# Fitting a helical minibinder to a glyoxalase-like domain

The surface covered by this binder was a stretch of beta strands lined with tryptophans and tyrosines, bordered by loops and dotted with charged side chains. It belongs to a glyoxalase-like domain protein from the Terrabacteria group, and the sequence shown may be one domain of that protein. The binder was an 81-residue miniprotein that lay against it with two helices.

Target: MSEPTPAPVNTVTWWELPVTDLDQAKSFYGAVFGWTFTPFGEGYEGILNGSEMIGGLWQAPELAPSDGIRVYVNVADLEATLAAAEAAGGTVRNTREEVGGDMGWWAQIVDPGGRLVGLCTDNAAA

Starting binder: SRKERLLRRLQEYYEKMVEAVAIFDKVYDETRKSLSDDEAEEAQAPHLARKASIMLRYKAVLRELRAEEEAEEERRRRRRR

Here is the predicted structure of the unmutated complex.
């Protein structure tokens, strides 16, 4: 049957919303968006919208008002993306690092307004 | 079968994610007790990236498994006419 679908590039592939009351959050987002949830151990739920897993709820012990969603964007060429971010007025927080366990590579950028954005790729450096 | 291989891979990524969640939570707790916010975020970042990388793979396998299940269901409906 079908060929496996590669991960979309330049698209948020994972995000994580910190919450302090996991059951309350599940009830709220379930009621508002019809999301369902799959536990990954204690204090973490994968979020399903229909058949698509879209992100995670992470139970944090407390939230500051500045806490927000952390996002990861899958990219084809990590180094080209880092260079483009700097050229566009951002900064590189860290360059390519291995995730470990043959799970690809990651890096982080900061946009001109100070927001941290994670990057990931399955592609080795050229 | 392809479905059996996908189920095995899904279980493997599930187990890796459960472990990664537990490790991140421990790192988060330890670093917030003794480090500045910036230092804590730096120490936490590779563990957060690991969760994201595992989930990228988990959901790709889940998507493939769903497609395989839908194809099997369609074949069964056609045979039972």
């Amino acid at each position: 049957m079908s060929e496996p679908t590669p991960a979309p590039v330049n698209t948020v592939t994972w995000w994580e919303l910190p919450v302090t009351d996991l059951d309350q959050a599940k009830s709220f987002y379930g009621a508002v968006f019809g999301w369902t949830f799959t536990p990954f151990g204690e204090g973490y739920e994968g979020i399903l919208n229909g058949s698509e897993m879209i992100g995670g709820l992470w139970q944090a012990p407390e939230l500051a008002p500045s806490d927000g969603i952390r996002v990861y964007v899958n990219v084809a060429d990590l180094e080209a993306t880092l260079a483009a971010a700097e050229a566009a007025g951002g900064t590189v927080r860290n360059t390519r690092e291995e995730v470990g366990g043959d799970m690809g590579w990651w890096a982080q950028i900061v946009d001109p307004g100070g927001r941290l954005v994670g990057l990931c790729t399955d592609n080795a450096a050229a | 079968s392809r479905k059996e291989r996908l189920l095995r891979r899904l279980q493997e990524y599930y187990e890796k994610m459960v472990e990664a969640v537990a490790i991140f939570d421990k790192v988060y707790d330890e670093t917030r007790k003794s480090l500045s916010d910036d230092e804590a975020e730096e120490a936490q970042a590779p563990h957060l990236a690991r969760k994201a990388s595992i989930m990228l793979r988990y959901k790709a396998v889940l998507r493939e498994l769903r497609a395989e299940e839908e194809a099997e269901e369609e074949r069964r409906r056609r045979r039972r006419r």

Every structure here was predicted, and every verdict on binding came from computing how good the modelled interface looked, with nothing measured at the bench.

At the start, the binder's first helix ran past the target's F40, Y44 and W58, while its second helix lay over the target's W14, Y72, W106 and M103. Each mutant carried a change to the best binder so far, called the template, and was compared with it.

## 1. M17H

M17H left predicted binding about where it was. The binder's M17, in the first helix, had rested against the target's F40 and Y44. Histidine kept that packing and added a hydrogen bond to the backbone of F40, but elsewhere some packing slipped and the salt bridge from binder R63 to target E52 disappeared. The new bond brought no net benefit, and methionine stayed.

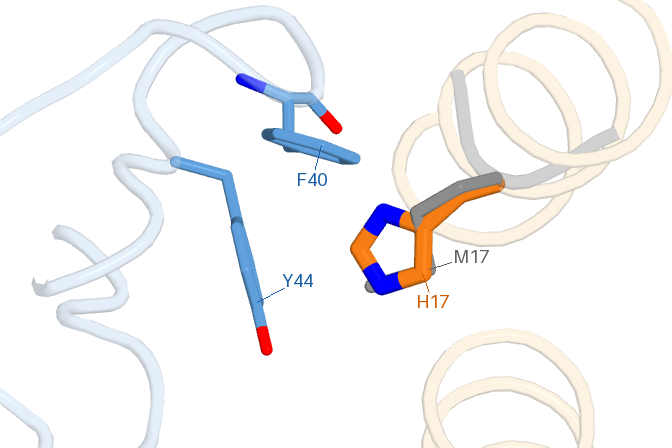
M17H beside target F40 and Y44, with the old side chain in gray, the new one in orange and target residues in blue. Here and below, any dashes link polar atoms that lie close in one sampled model; the description keeps to bonds found in a majority of the models.

## 2. L48Y

L48Y produced a predicted gain. Leucine at this position in the second helix had packed against the target's R70 and Y72, and tyrosine held on to both while also reaching W58. A broad, flat ring can lie against aromatic neighbours and along an arginine side chain, so it may have filled this site more fully.

The first helix adjusted too. Binder Y28 gained a hydrogen bond and R32 a salt bridge, both to target D67, while binder D25 lost its hydrogen bond to target W58 and binder Y13 left target M103. This mutant became the template.

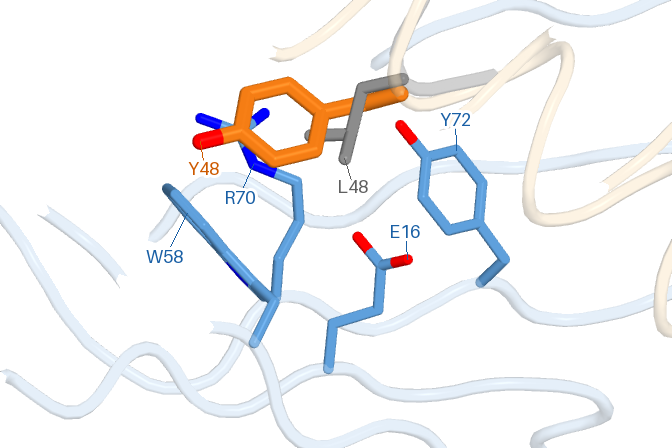
L48Y among target E16, W58, R70 and Y72.

## 3. R32N

With R32N, the prediction hardly moved. The first helix's R32 had just formed its salt bridge with target D67, whereas the shorter, neutral asparagine only grazed target A64. Giving up the bridge cost nothing evident, which suggests that it contributed little. The template kept R32.

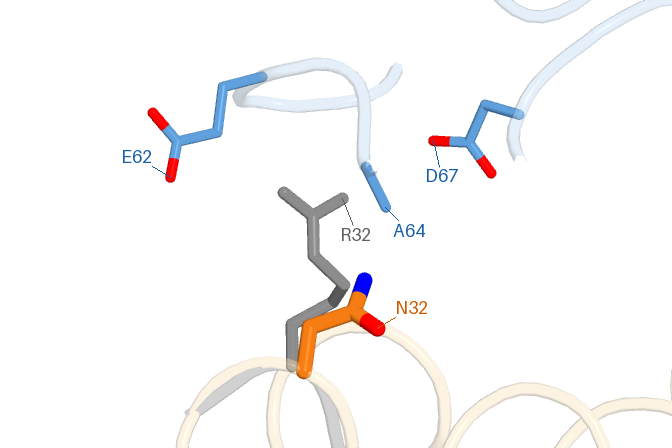
R32N near target E62, A64 and D67.

## 4. V18I

V18I made no appreciable difference to predicted binding. Valine and isoleucine both sat against the target's F40 and G41, on a loop beside the first helix. The extra carbon found no new partner, and V18 was retained.

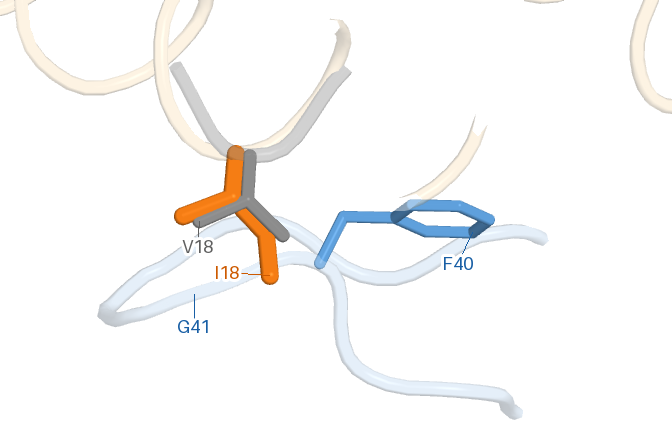
V18I next to target F40 and G41.

## 5. F24L

F24L brought a large predicted loss. The binder's F24, in the first helix, had packed against target W58. With leucine there, the binder could no longer be placed on the target with confidence, so its new contacts could not be read. Leucine is hydrophobic too, but lacks phenylalanine's reach and flat face, and ring-against-ring packing may have helped to seat this helix. F24 stayed.

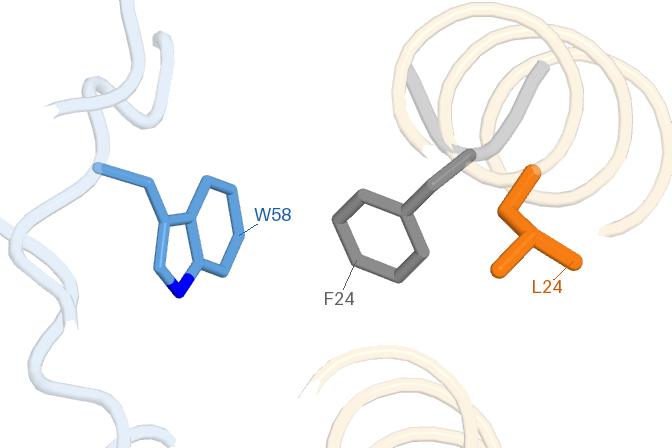
F24L beside target W58, with the mutant laid onto the template's pose.

## 6. D25K

A predicted gain followed from D25K. In the template, this first-helix aspartate made only glancing contact with target E42, another acid. Lysine hydrogen-bonded to the backbone of the target's E42, G43 and Q59. Its long chain ends in a positive group that can donate hydrogen bonds to carbonyl oxygens, something a charged aspartate cannot do, and this probably suited the site.

Along the same helix, binder Y13 returned to target M103, Y14 bonded to the backbone of target P39, and Y28 packed on target A60. Binder Y48 lost touch with target W58, and binder R66 lost a hydrogen bond to target S51. The template now carried L48Y + D25K.

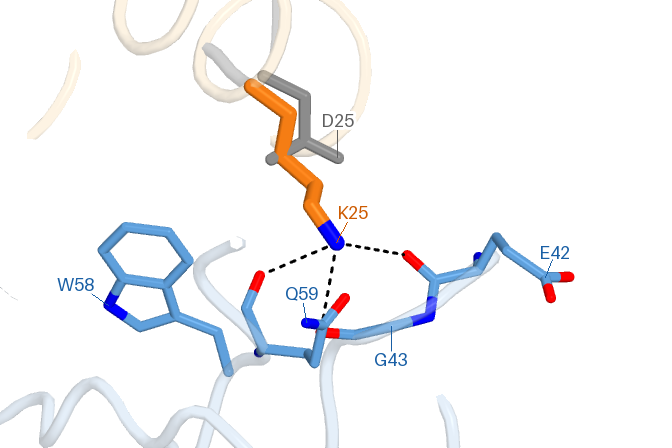
D25K with target E42, G43, W58 and Q59.

## 7. R32E

R32E resulted in a predicted loss. By now the binder's R32 merely brushed target A64, and glutamate found no lasting partner at all. Binder Y28 also came away from target D67.

Since neutral asparagine had been tolerated on the earlier template, removing arginine seems an unlikely explanation. More plausibly, a negative charge was unwelcome near the target's acidic E62 and D67, although no direct clash appeared. The change was dropped.

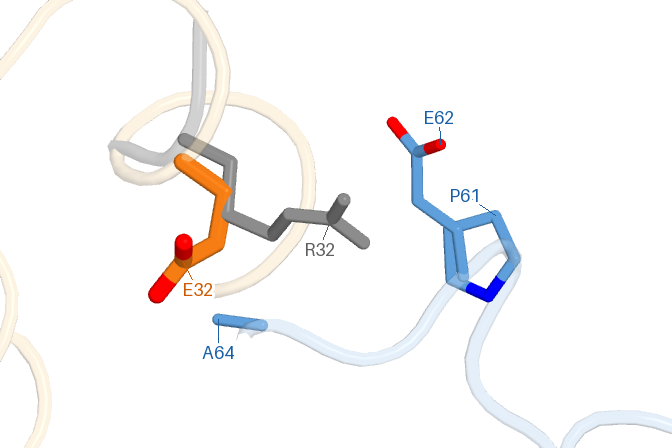
R32E near target P61, E62 and A64.

## 8. E74R

Predicted binding was essentially unchanged by E74R. This position lay far along the second helix, where neither side chain made steady contact with the target. Reversing a charge away from the interface appeared to matter little, and E74 remained.

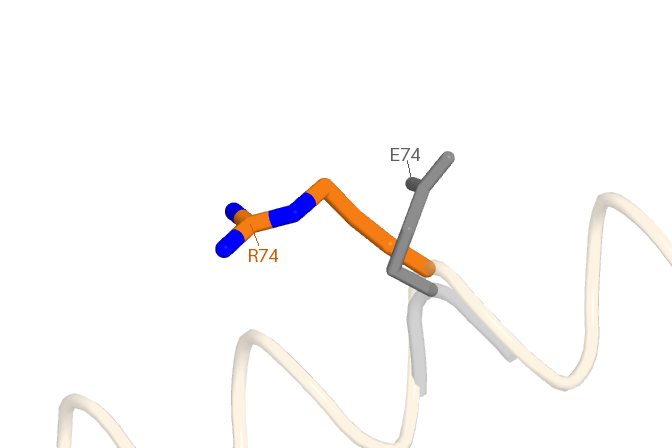
E74R, with no target residue close enough to be drawn.

## 9. L56F

L56F came out level with the template in the prediction. The second helix's L56 had nestled against target A7, T13 and N74. Phenylalanine kept A7 and T13 but let go of N74, and a few first-helix contacts shifted. The larger ring offered no evident advantage, so leucine stayed.

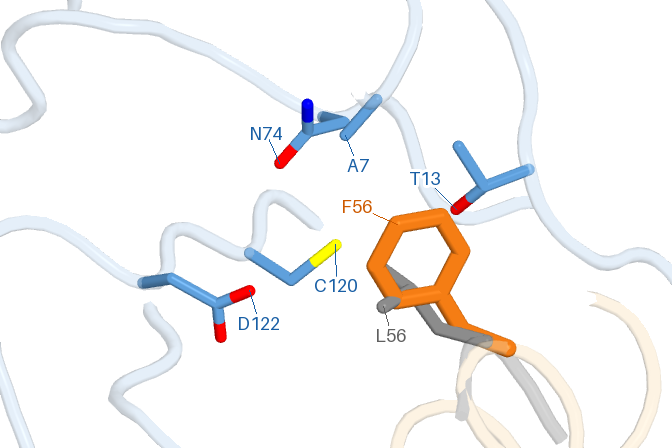
L56F among target A7, T13, N74, C120 and D122.

## 10. L56E

L56E also gave neither a predicted gain nor a loss. Glutamate preserved leucine's packing on target T13 and hydrogen-bonded to the backbone of A7, but it lost N74 and put a negative charge close to target D122. The bond and the repulsion may have offset each other. With leucine, phenylalanine and glutamate all faring alike, the position seemed permissive, and the template kept L56.

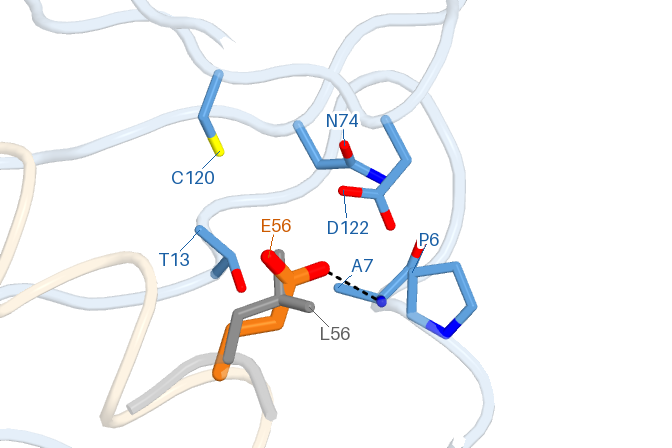
L56E among target P6, A7, T13, N74, C120 and D122.

## 11. R5Y

The predicted outcome of R5Y was a draw. Arginine, near the start of the first helix, had no stable hold on the target. Tyrosine packed on target M1 and hydrogen-bonded to E3, and binder R9 and E41 gained salt bridges to target E3 and R93, respectively. A couple of contacts elsewhere faded. Chain ends are often mobile, which may be why gripping the target's tail added so little. R5Y was not carried forward.

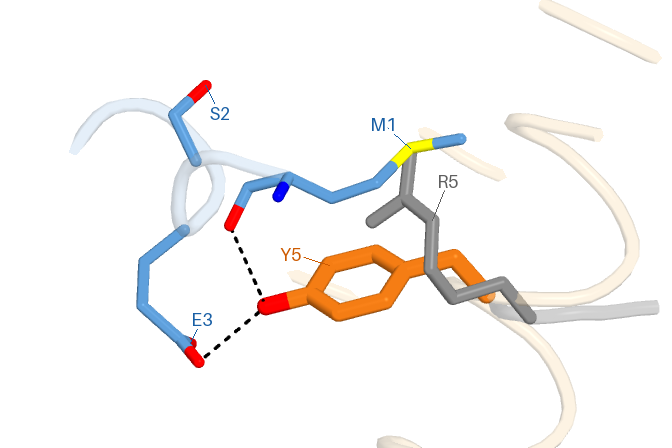
R5Y beside target M1, S2 and E3.

## 12. Y14Q

Y14Q had no clear effect on predicted binding. The first helix's Y14 had packed on target F40 and hydrogen-bonded to the backbone of P39. Glutamine kept the packing without the bond. That bond had also vanished harmlessly in the L56 and R5 mutants, so it was probably dispensable. Tyrosine nevertheless stayed.

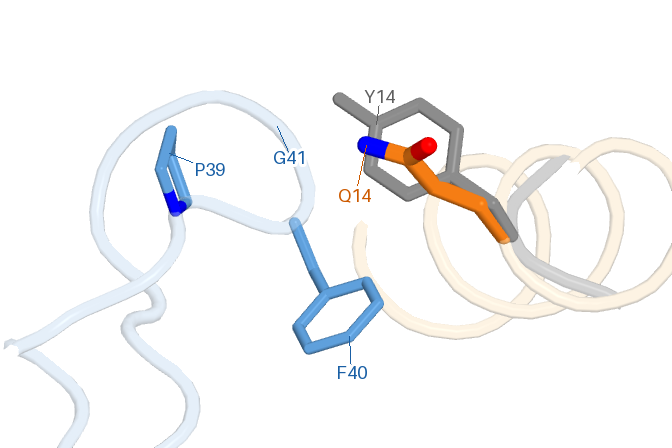
Y14Q next to target P39, F40 and G41.

## 13. Y48L

Y48L, which restored the original leucine, led to a large predicted loss. Tyrosine had packed on target R70 and Y72, but leucine now held only Y72. On the first helix, binder K25 lost its bond to the backbone of target Q59, and binder Y28 left target D67.

In this template Y48 was not packing on target W58, so that contact could not be the whole reason for its value. Binder Y28 had met D67 when tyrosine arrived and parted from it when tyrosine left, suggesting that the ring helped to position the other helix as well. Y48 was kept.

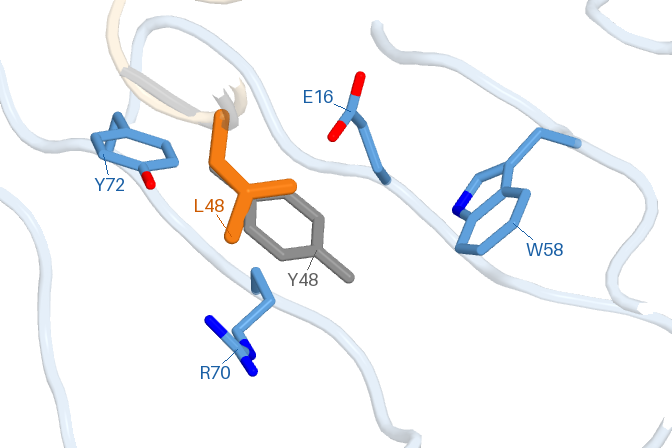
Y48L among target E16, W58, R70 and Y72.

## 14. K51H

After K51H, predicted binding stood much as before. The second helix's K51 had formed a salt bridge with target E16 and packed against E16 and Y44. Histidine gave up Y44 but still touched E16, with a hydrogen bond replacing the bridge. A polar partner for this glutamate seemed to be enough, even without a full positive charge. The template retained lysine.

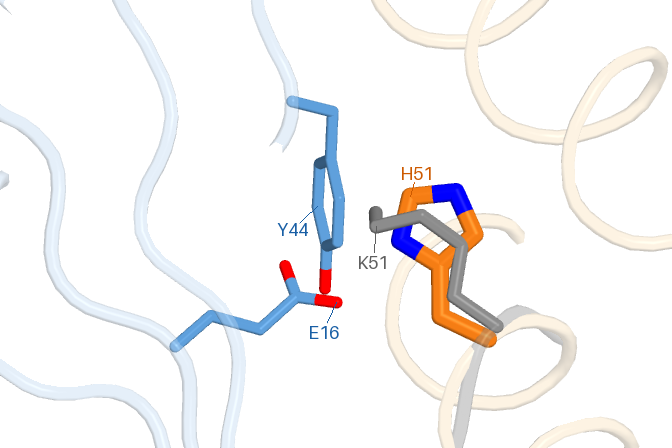
K51H beside target E16 and Y44.

## 15. V21F

V21F proved neutral in the prediction. Valine, in the first helix, had touched target Y44, and phenylalanine extended that packing to G43 and W58. Nearby, binder K25 picked up packing on W58 but lost its bond to target Q59, while binder Y14 and Y28 lost contacts with target P39 and A60. The bulkier ring may have gained its contacts at its neighbours' expense. V21 stayed.

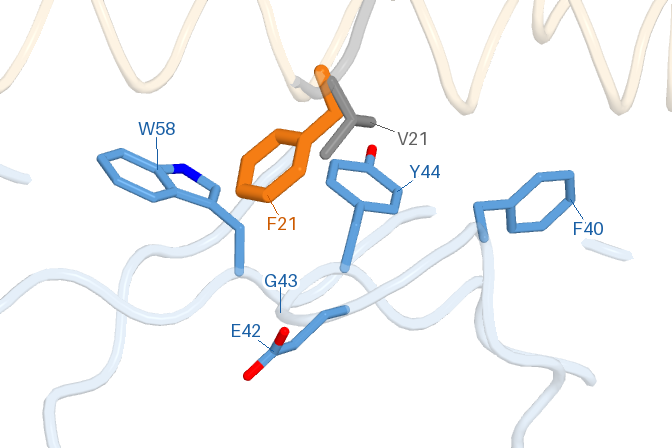
V21F with target F40, E42, G43, Y44 and W58.

## 16. L62M

L62M yielded no real predicted change. Leucine, late in the second helix, had only skimmed target S51 and M53, whereas the flexible methionine settled against M53. Binder K59 and R66 gained hydrogen bonds to the target backbone, and R66 formed a salt bridge with target E52. The contacts do not explain why these additions failed to help, and the change was left out.

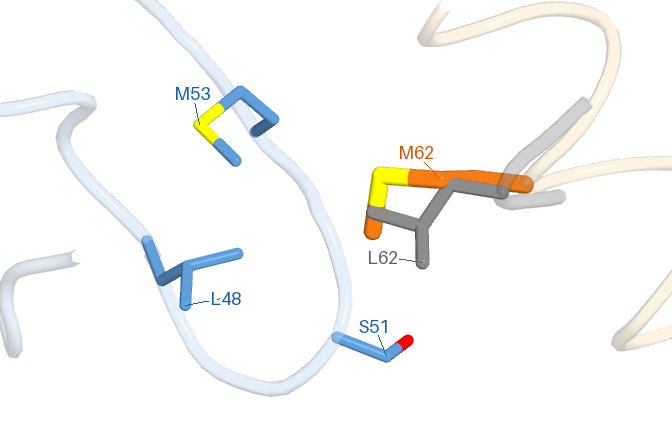
L62M near the target's L48, S51 and M53.

## The resulting design

The best design was mutant 6, carrying L48Y + D25K. It showed a large predicted gain over the starting binder, and its interface was modelled with confidence.

Final binder: SRKERLLRRLQEYYEKMVEAVAIFKKVYDETRKSLSDDEAEEAQAPHYARKASIMLRYKAVLRELRAEEEAEEERRRRRRR

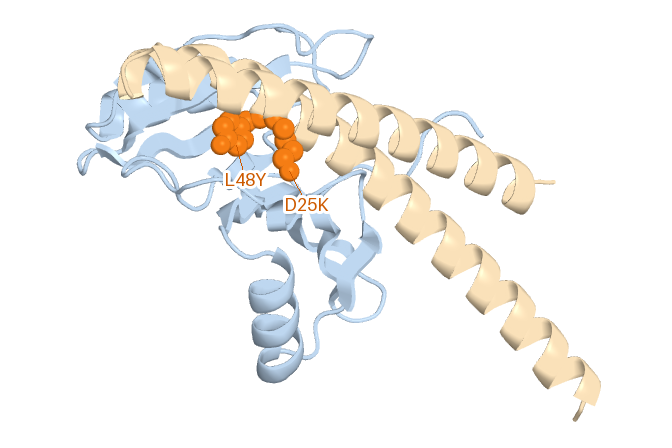
The whole final complex, with the target in pale blue, the binder in pale orange and the side chains that differ from the start as orange spheres.

## What this target wants from a binder

The predictions favored aromatic rings at binder positions 24 and 48: phenylalanine against target W58, and tyrosine against target R70 and Y72. At position 25 they favored lysine over aspartate, probably as a long hydrogen-bond donor to the target backbone at E42, G43 and Q59.

The modelled interface also rested on binder Y28 against the target's W58-to-D67 stretch, on A45, P46, A49 and A52 across target W106, Y72 and W14, and on M55 against target W14, F40 and M53. Binder R57 paired with target D122. None of these binder residues was varied, so their requirements remain untested.

Binder positions 14, 17, 18, 21, 51, 56 and 62 tolerated the alternatives tried, as did the outlying 5 and 74, and extra contacts alone did not ensure a predicted gain. The predictions argued against glutamate at position 32, near the target's acidic loop, and most strongly against replacing the ring at 24 or 48 with leucine.